# Side-chain substitutions in a nanobody against a Pseudomonas lipoprotein

The target is a lipoprotein from Pseudomonas.

Target sequence: MKKLNVTVSLILLSILSGCASEPKTPKAGESVVYIKAQSGNEMLARSLDSERATSLNQFNISAGKHTMEVGLVKVGYQNSHRRCVATLTYGNFLPDSSYTLVENSSGADVKVALLDNEGKTVAETDKVPCL

Starting nanobody sequence (both chains are numbered sequentially): QVQLQESGGGLVQAGDSLRLSCAASGRTSNIDLMGWFRQAPGKEREFVAASQSGTYYADSVKGRFTISRNNAKNTVYLQMNSLKPEDTAVYYCVARVYYPGYRPGSRRKKLYWGQGTQVTVSS

All structures and outcomes described here were computed, and none was measured.

## R108K, K110R and L111P

The first candidate combined R108K, K110R and L111P in CDR3 and came out ahead of the starting design in the prediction. The binder's Arg108 had only grazed target Asn117, whereas lysine hydrogen-bonded to that residue's backbone and packed against target Glu118. At binder position 110, arginine turned a marginal contact with Glu118 into packing and a salt bridge. Pro111 lay against target Leu94, as leucine had.

The binder's Tyr99 also gained contact with Glu118, and the backbone of its Lys109 bonded to Asn117. A firmer hold on this target loop probably explained the gain, though no single substitution could be credited. All three were carried forward in the current lead.

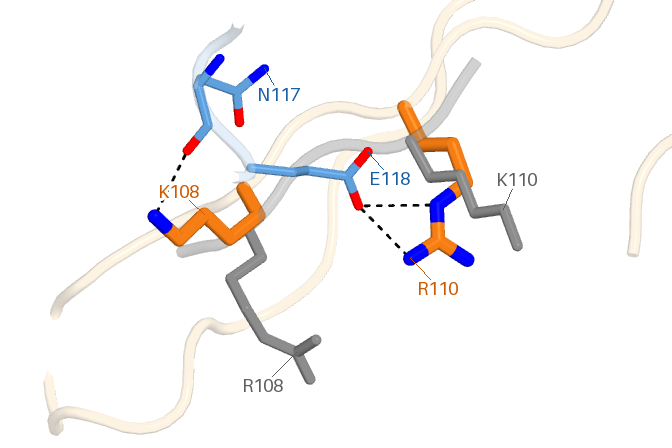
R108K and K110R beside target Asn117 and Glu118, with old side chains in gray, new ones in orange and target residues in blue. Here and below, any dashes link polar atoms that lie close in one sampled model; the text counts only contacts that most of the models share.

## Y56S

Y56S, in CDR2, was strongly disfavored by the calculation. The binder's Tyr56 had rested against target Gly29 and Pro95, and with serine no reliable binding pose emerged. A small hydroxyl side chain presumably could not replace a ring spanning two target loops.

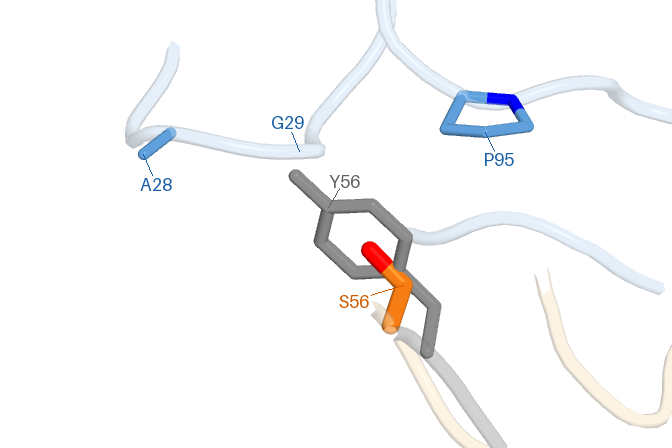
Y56S with target Ala28, Gly29 and Pro95.

## A50R, Y56W and P111F

The candidate carrying A50R, Y56W and P111F underperformed badly in silico. In the current lead, Ala50 of CDR2 just reached target Pro95, Tyr56 covered target Gly29 and Pro95, and Pro111 met target Leu94. All three replacements were larger, so crowding may explain why no convincing complex formed, but their effects could not be separated.

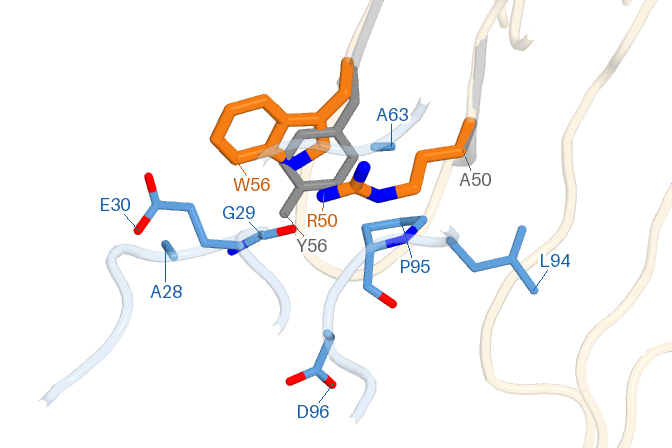
Y56W and A50R laid onto the earlier design's pose, near target Ala28, Gly29, Glu30, Ala63, Leu94, Pro95 and Asp96.

## Y56W, R96E and Y99A

Together, Y56W, R96E and Y99A were predicted to impair binding. Tryptophan kept the tyrosine's contacts and added target Ala28, so the larger ring could be accommodated. In CDR3, however, the binder's Arg96 had donated hydrogen bonds to the backbone of target Pro95 and Asp96, and glutamate merely packed against target Leu94. Alanine gave up Tyr99's hydrogen bond and packing with target Glu118, and binder Lys108 lost its bond to target Asn117. These polar losses probably outweighed any extra packing.

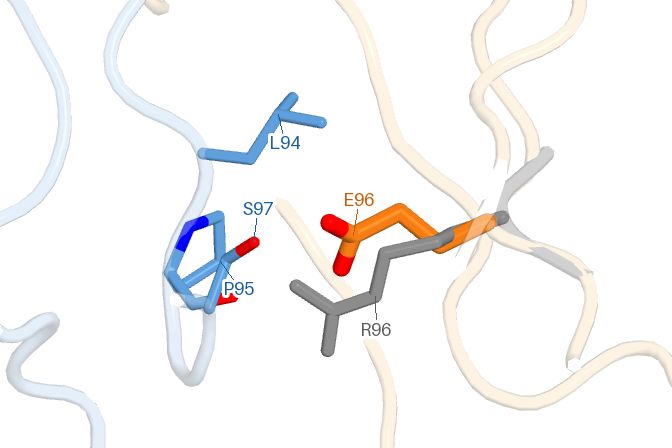
R96E near target Leu94, Pro95 and Ser97, with the old binder laid onto the new pose.

## D32Y, L33Y and R96Q

The next candidate, with D32Y and L33Y in CDR1 and R96Q in CDR3, fell far behind in the prediction. Replacing the binder's Asp32 removed a negative charge near target Asp96, which in principle should help. Yet the candidate also disturbed Leu33, which packed on target Pro95, and shortened the arginine that bonded to the target backbone. It yielded no dependable pose, and the cause could not be narrowed to one substitution.

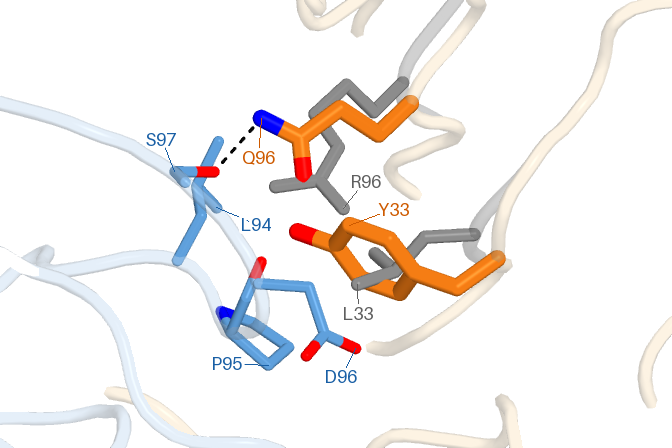
R96Q and L33Y with target Leu94, Pro95, Asp96 and Ser97.

## L33Y, A50L and K109N

L33Y, A50L and K109N were jointly predicted to be highly deleterious. The binder's Leu33 and Ala50 both bordered target Pro95, and enlarging them may have overfilled that space. Asparagine also removed the charge of Lys109, which had formed a salt bridge with target Asp96 and a hydrogen bond to its backbone. The candidate could not be placed on the target with confidence.

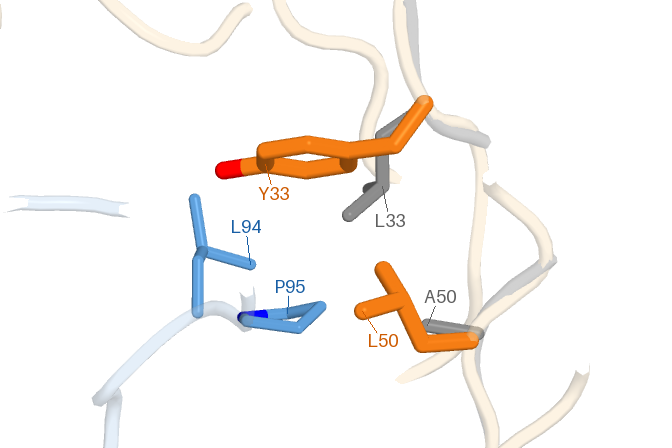
L33Y and A50L laid onto the earlier design's pose, beside target Leu94 and Pro95.

## K109S

On its own, K109S was predicted to be neutral. Serine lost both of the lysine's interactions with target Asp96, but kept the backbone hydrogen bond to target Asn117 and added another bond to that residue. Meanwhile, binder Tyr56 picked up a hydrogen bond to Asp96. The exchanges apparently balanced, suggesting that this salt bridge was dispensable. The current lead retained lysine.

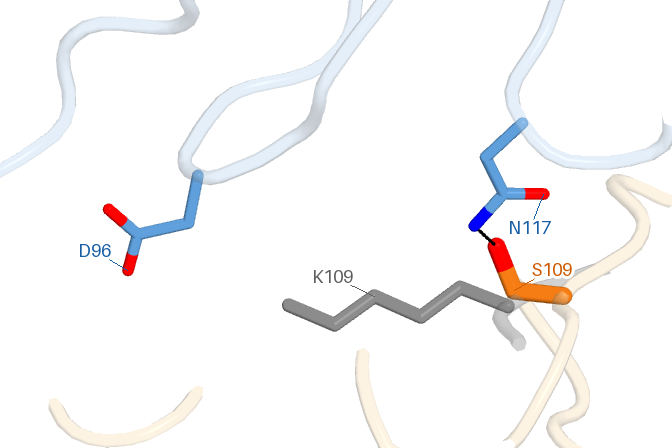
K109S with target Asp96 and Asn117.

## Y56W, R96K and Y99M

The calculation heavily disfavored the combination of Y56W, R96K and Y99M, finding no credible pose. Lysine preserved the charge of binder Arg96 but lacked the guanidinium group that can reach several backbone oxygens at once. Methionine could not reproduce Tyr99's hydrogen bond to target Glu118. Tryptophan at binder position 56 had been compatible with a pose earlier, which cast suspicion on the CDR3 changes without isolating either.

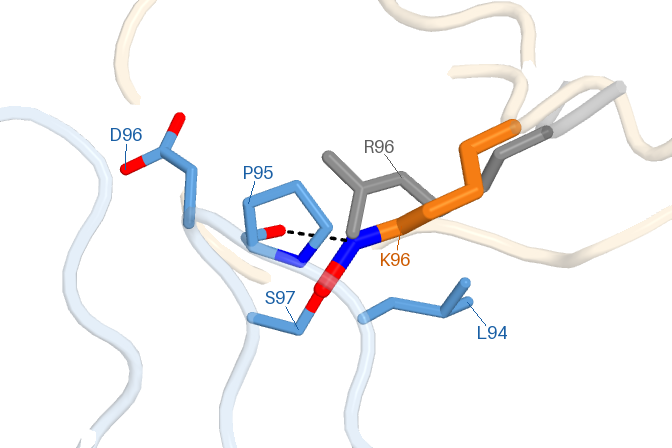
R96K with target Leu94, Pro95, Asp96 and Ser97.

## Y99H

Y99H underperformed the current lead in silico. Tyrosine had both packed against target Glu118 and hydrogen-bonded to it, while histidine made only glancing contact. Binder Pro111 also lost its packing on target Leu94. Although histidine is aromatic and can donate a hydrogen bond, it was probably too short to do the same work.

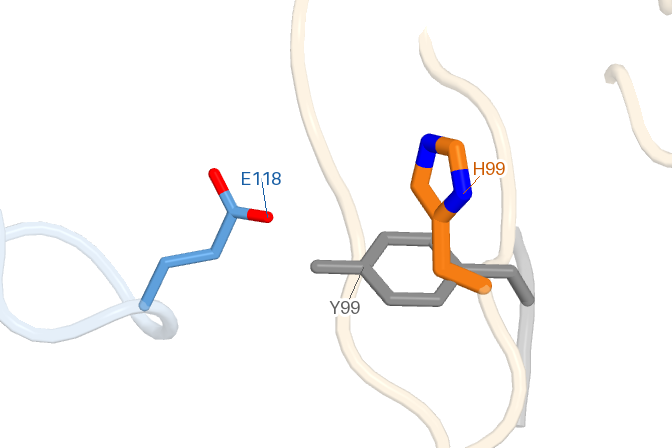
Y99H with target Glu118.

## V97T

The CDR3 substitution V97T was predicted to be beneficial. Neither valine nor the similarly shaped threonine made steady contact with the target, and the only contact gained was packing of binder Lys108 against target Asn117. An indirect effect on loop shape was possible, but the contacts offered no clear explanation. This candidate became the current lead.

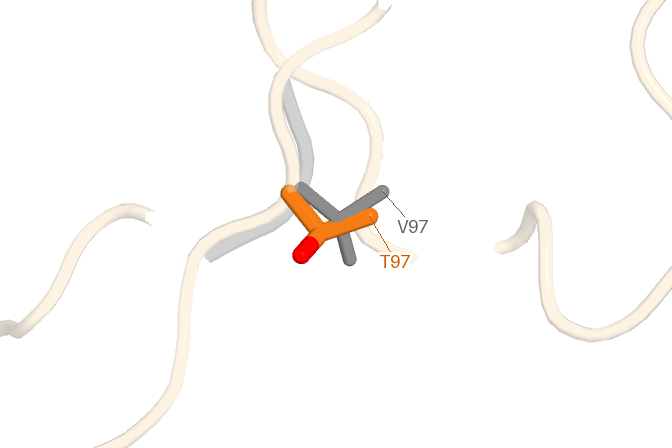
V97T, with no target residue close enough to be drawn.

## Y56M

With Y56M, the candidate came out behind in the prediction. Methionine still packed on target Pro95 but no longer reached target Gly29. The binder's framework residues Arg45 and Trp113 gained contact with target Asn92, while its Glu44 lost a salt bridge to target Lys65. Binder Gln52 and Lys108 also lost packing on target Asp96 and Asn117, respectively. A flexible hydrophobic chain thus seemed enough to preserve a pose, though it seated the binder less well than tyrosine.

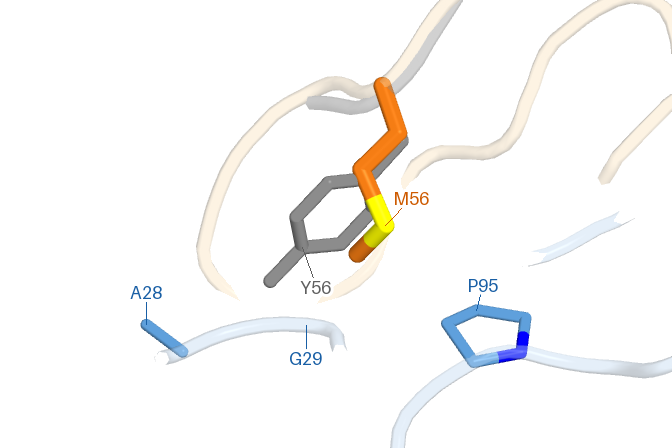
Y56M with target Ala28, Gly29 and Pro95.

## R110M

R110M was predicted to impair binding severely. The binder's Arg110 had packed against target Glu118 and paired with its charge. Methionine offered a long side chain without the charge, and no trustworthy pose remained, pointing to the salt bridge as an anchor.

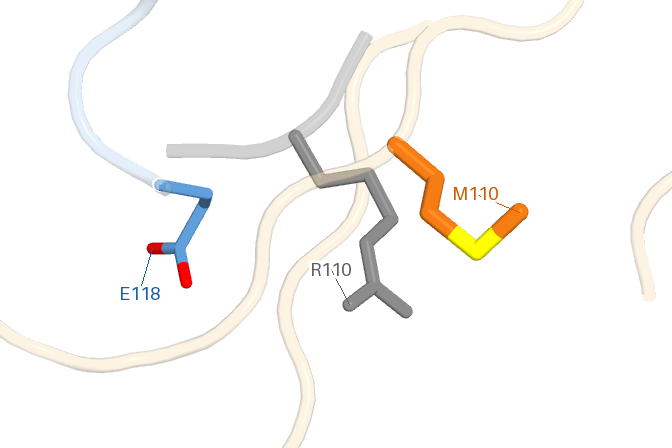
R110M with target Glu118.

## R110I

R110I also ranked far below the current lead in silico. Isoleucine, shorter and branched, gave the carboxylate of target Glu118 no partner, and the modelled complex again became unreliable. The same result with two differently shaped hydrophobic residues suggested that this position needed a positive, hydrogen-bonding group.

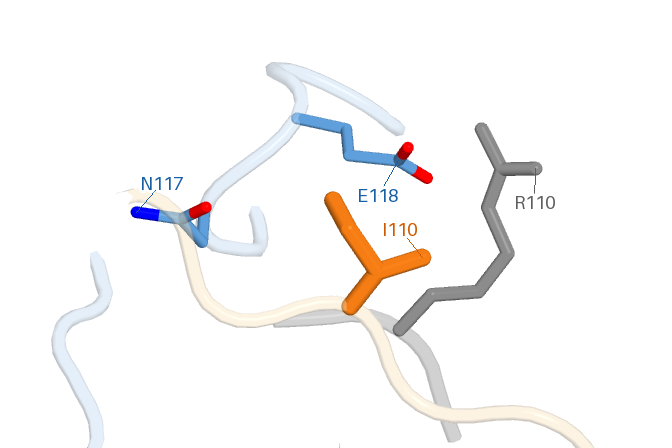
R110I with target Asn117 and Glu118.

## Y56G

The calculation disfavored Y56G by a wide margin. Glycine removed the whole side chain that had covered target Gly29 and Pro95, leaving no well-defined pose. It may also have loosened CDR2, but the matching result with serine made lost packing the simpler explanation.

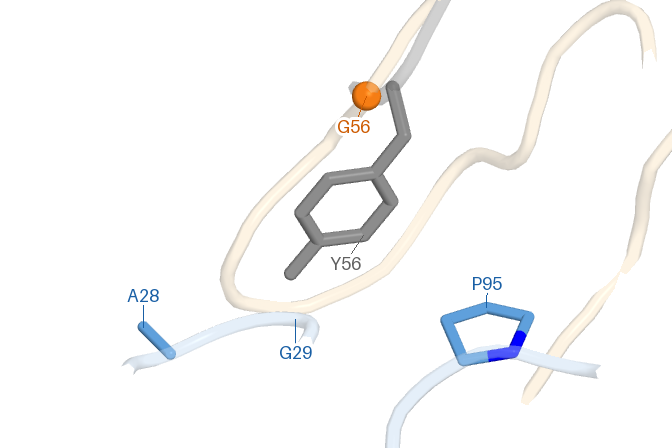
Y56G with target Ala28, Gly29 and Pro95.

## Q52T

Q52T, in CDR2, outperformed the current lead in silico. Glutamine had hydrogen-bonded to target Asp96 and packed against it, whereas threonine only brushed Pro95 and Asp96. Binder Lys109 lost its salt bridge to Asp96, and Lys108 its packing on target Asn117.

In return, binder Tyr56 gained packing on target Ala28 and a hydrogen bond to the backbone of target Gly29, and binder Asp32 no longer sat close to the like-charged Asp96. The shorter side chain may have let the interface settle more favorably, even at the cost of its own hydrogen bond. The substitution was kept.

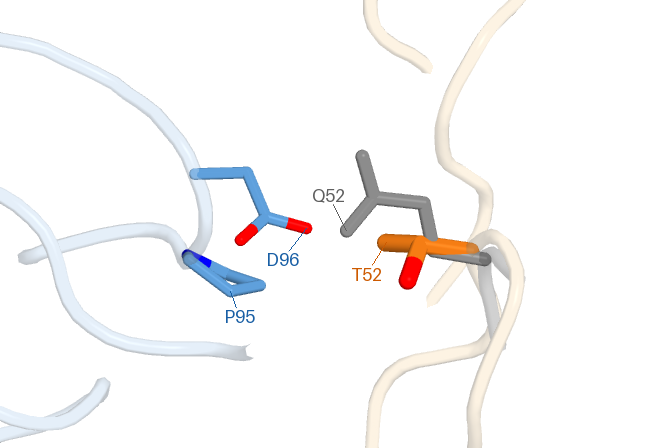
Q52T with target Pro95 and Asp96.

## L33F, T52V and K109I

A candidate bearing L33F, T52V and K109I was predicted to be strongly deleterious. Phenylalanine added bulk where binder Leu33 met target Pro95, and valine removed the hydroxyl of Thr52. Isoleucine could not make the side-chain hydrogen bond from Lys109 to the backbone of target Asp96. No secure pose was found, and any of the three could have contributed.

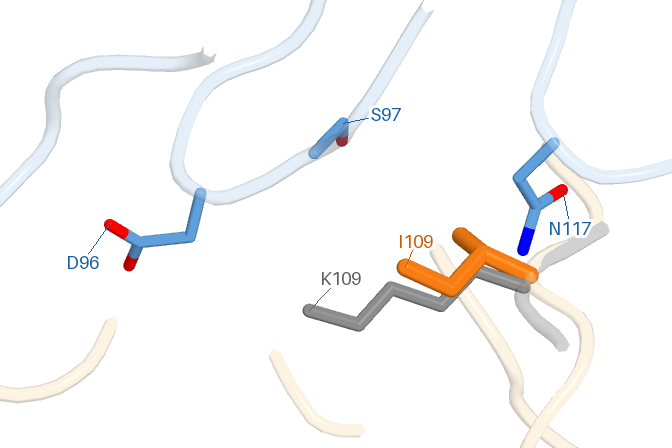
K109I with target Asp96, Ser97 and Asn117.

## The resulting design

The best design carried Q52T, V97T, R108K, K110R and L111P. It came out far ahead of the starting nanobody in the prediction, although its modelled interface was only moderately confident.

Final sequence: QVQLQESGGGLVQAGDSLRLSCAASGRTSNIDLMGWFRQAPGKEREFVAASTSGTYYADSVKGRFTISRNNAKNTVYLQMNSLKPEDTAVYYCVARTYYPGYRPGSRKKRPYWGQGTQVTVSS

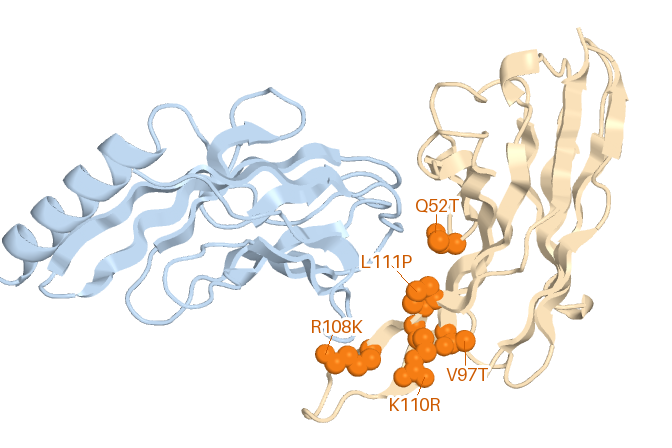
The whole final complex, with the target in pale blue, the binder in pale orange and side chains that differ from the start as orange spheres.

## What the predictions favor against this target

The predictions favor a binder that packs around target Leu94 and Pro95 while making polar contacts with target Asn117 and Glu118. Single substitutions gave the firmest guidance. Binder position 56 favors tyrosine, spanning target Ala28, Gly29 and Pro95, over methionine and especially over serine or glycine. Facing Glu118, position 110 favors arginine over hydrophobic residues, and position 99 favors tyrosine over histidine. Threonine is preferred at binder positions 52 and 97, probably for indirect reasons, and position 109 accepts lysine or serine.

Combined substitutions support more tentative advice: keep the binder's Arg96 and Lys108 as hydrogen-bond donors to the target backbone, and avoid enlarging its Leu33, Ala50 or Pro111. The framework contributed too, although these positions were never varied: binder Phe37 and Val94 packed on target Leu94, Phe47 on target Ala63 and Gly64, and Glu44 paired with target Lys65. Above all, the calculations disfavor shrinking Tyr56 or stripping the charge from Arg110.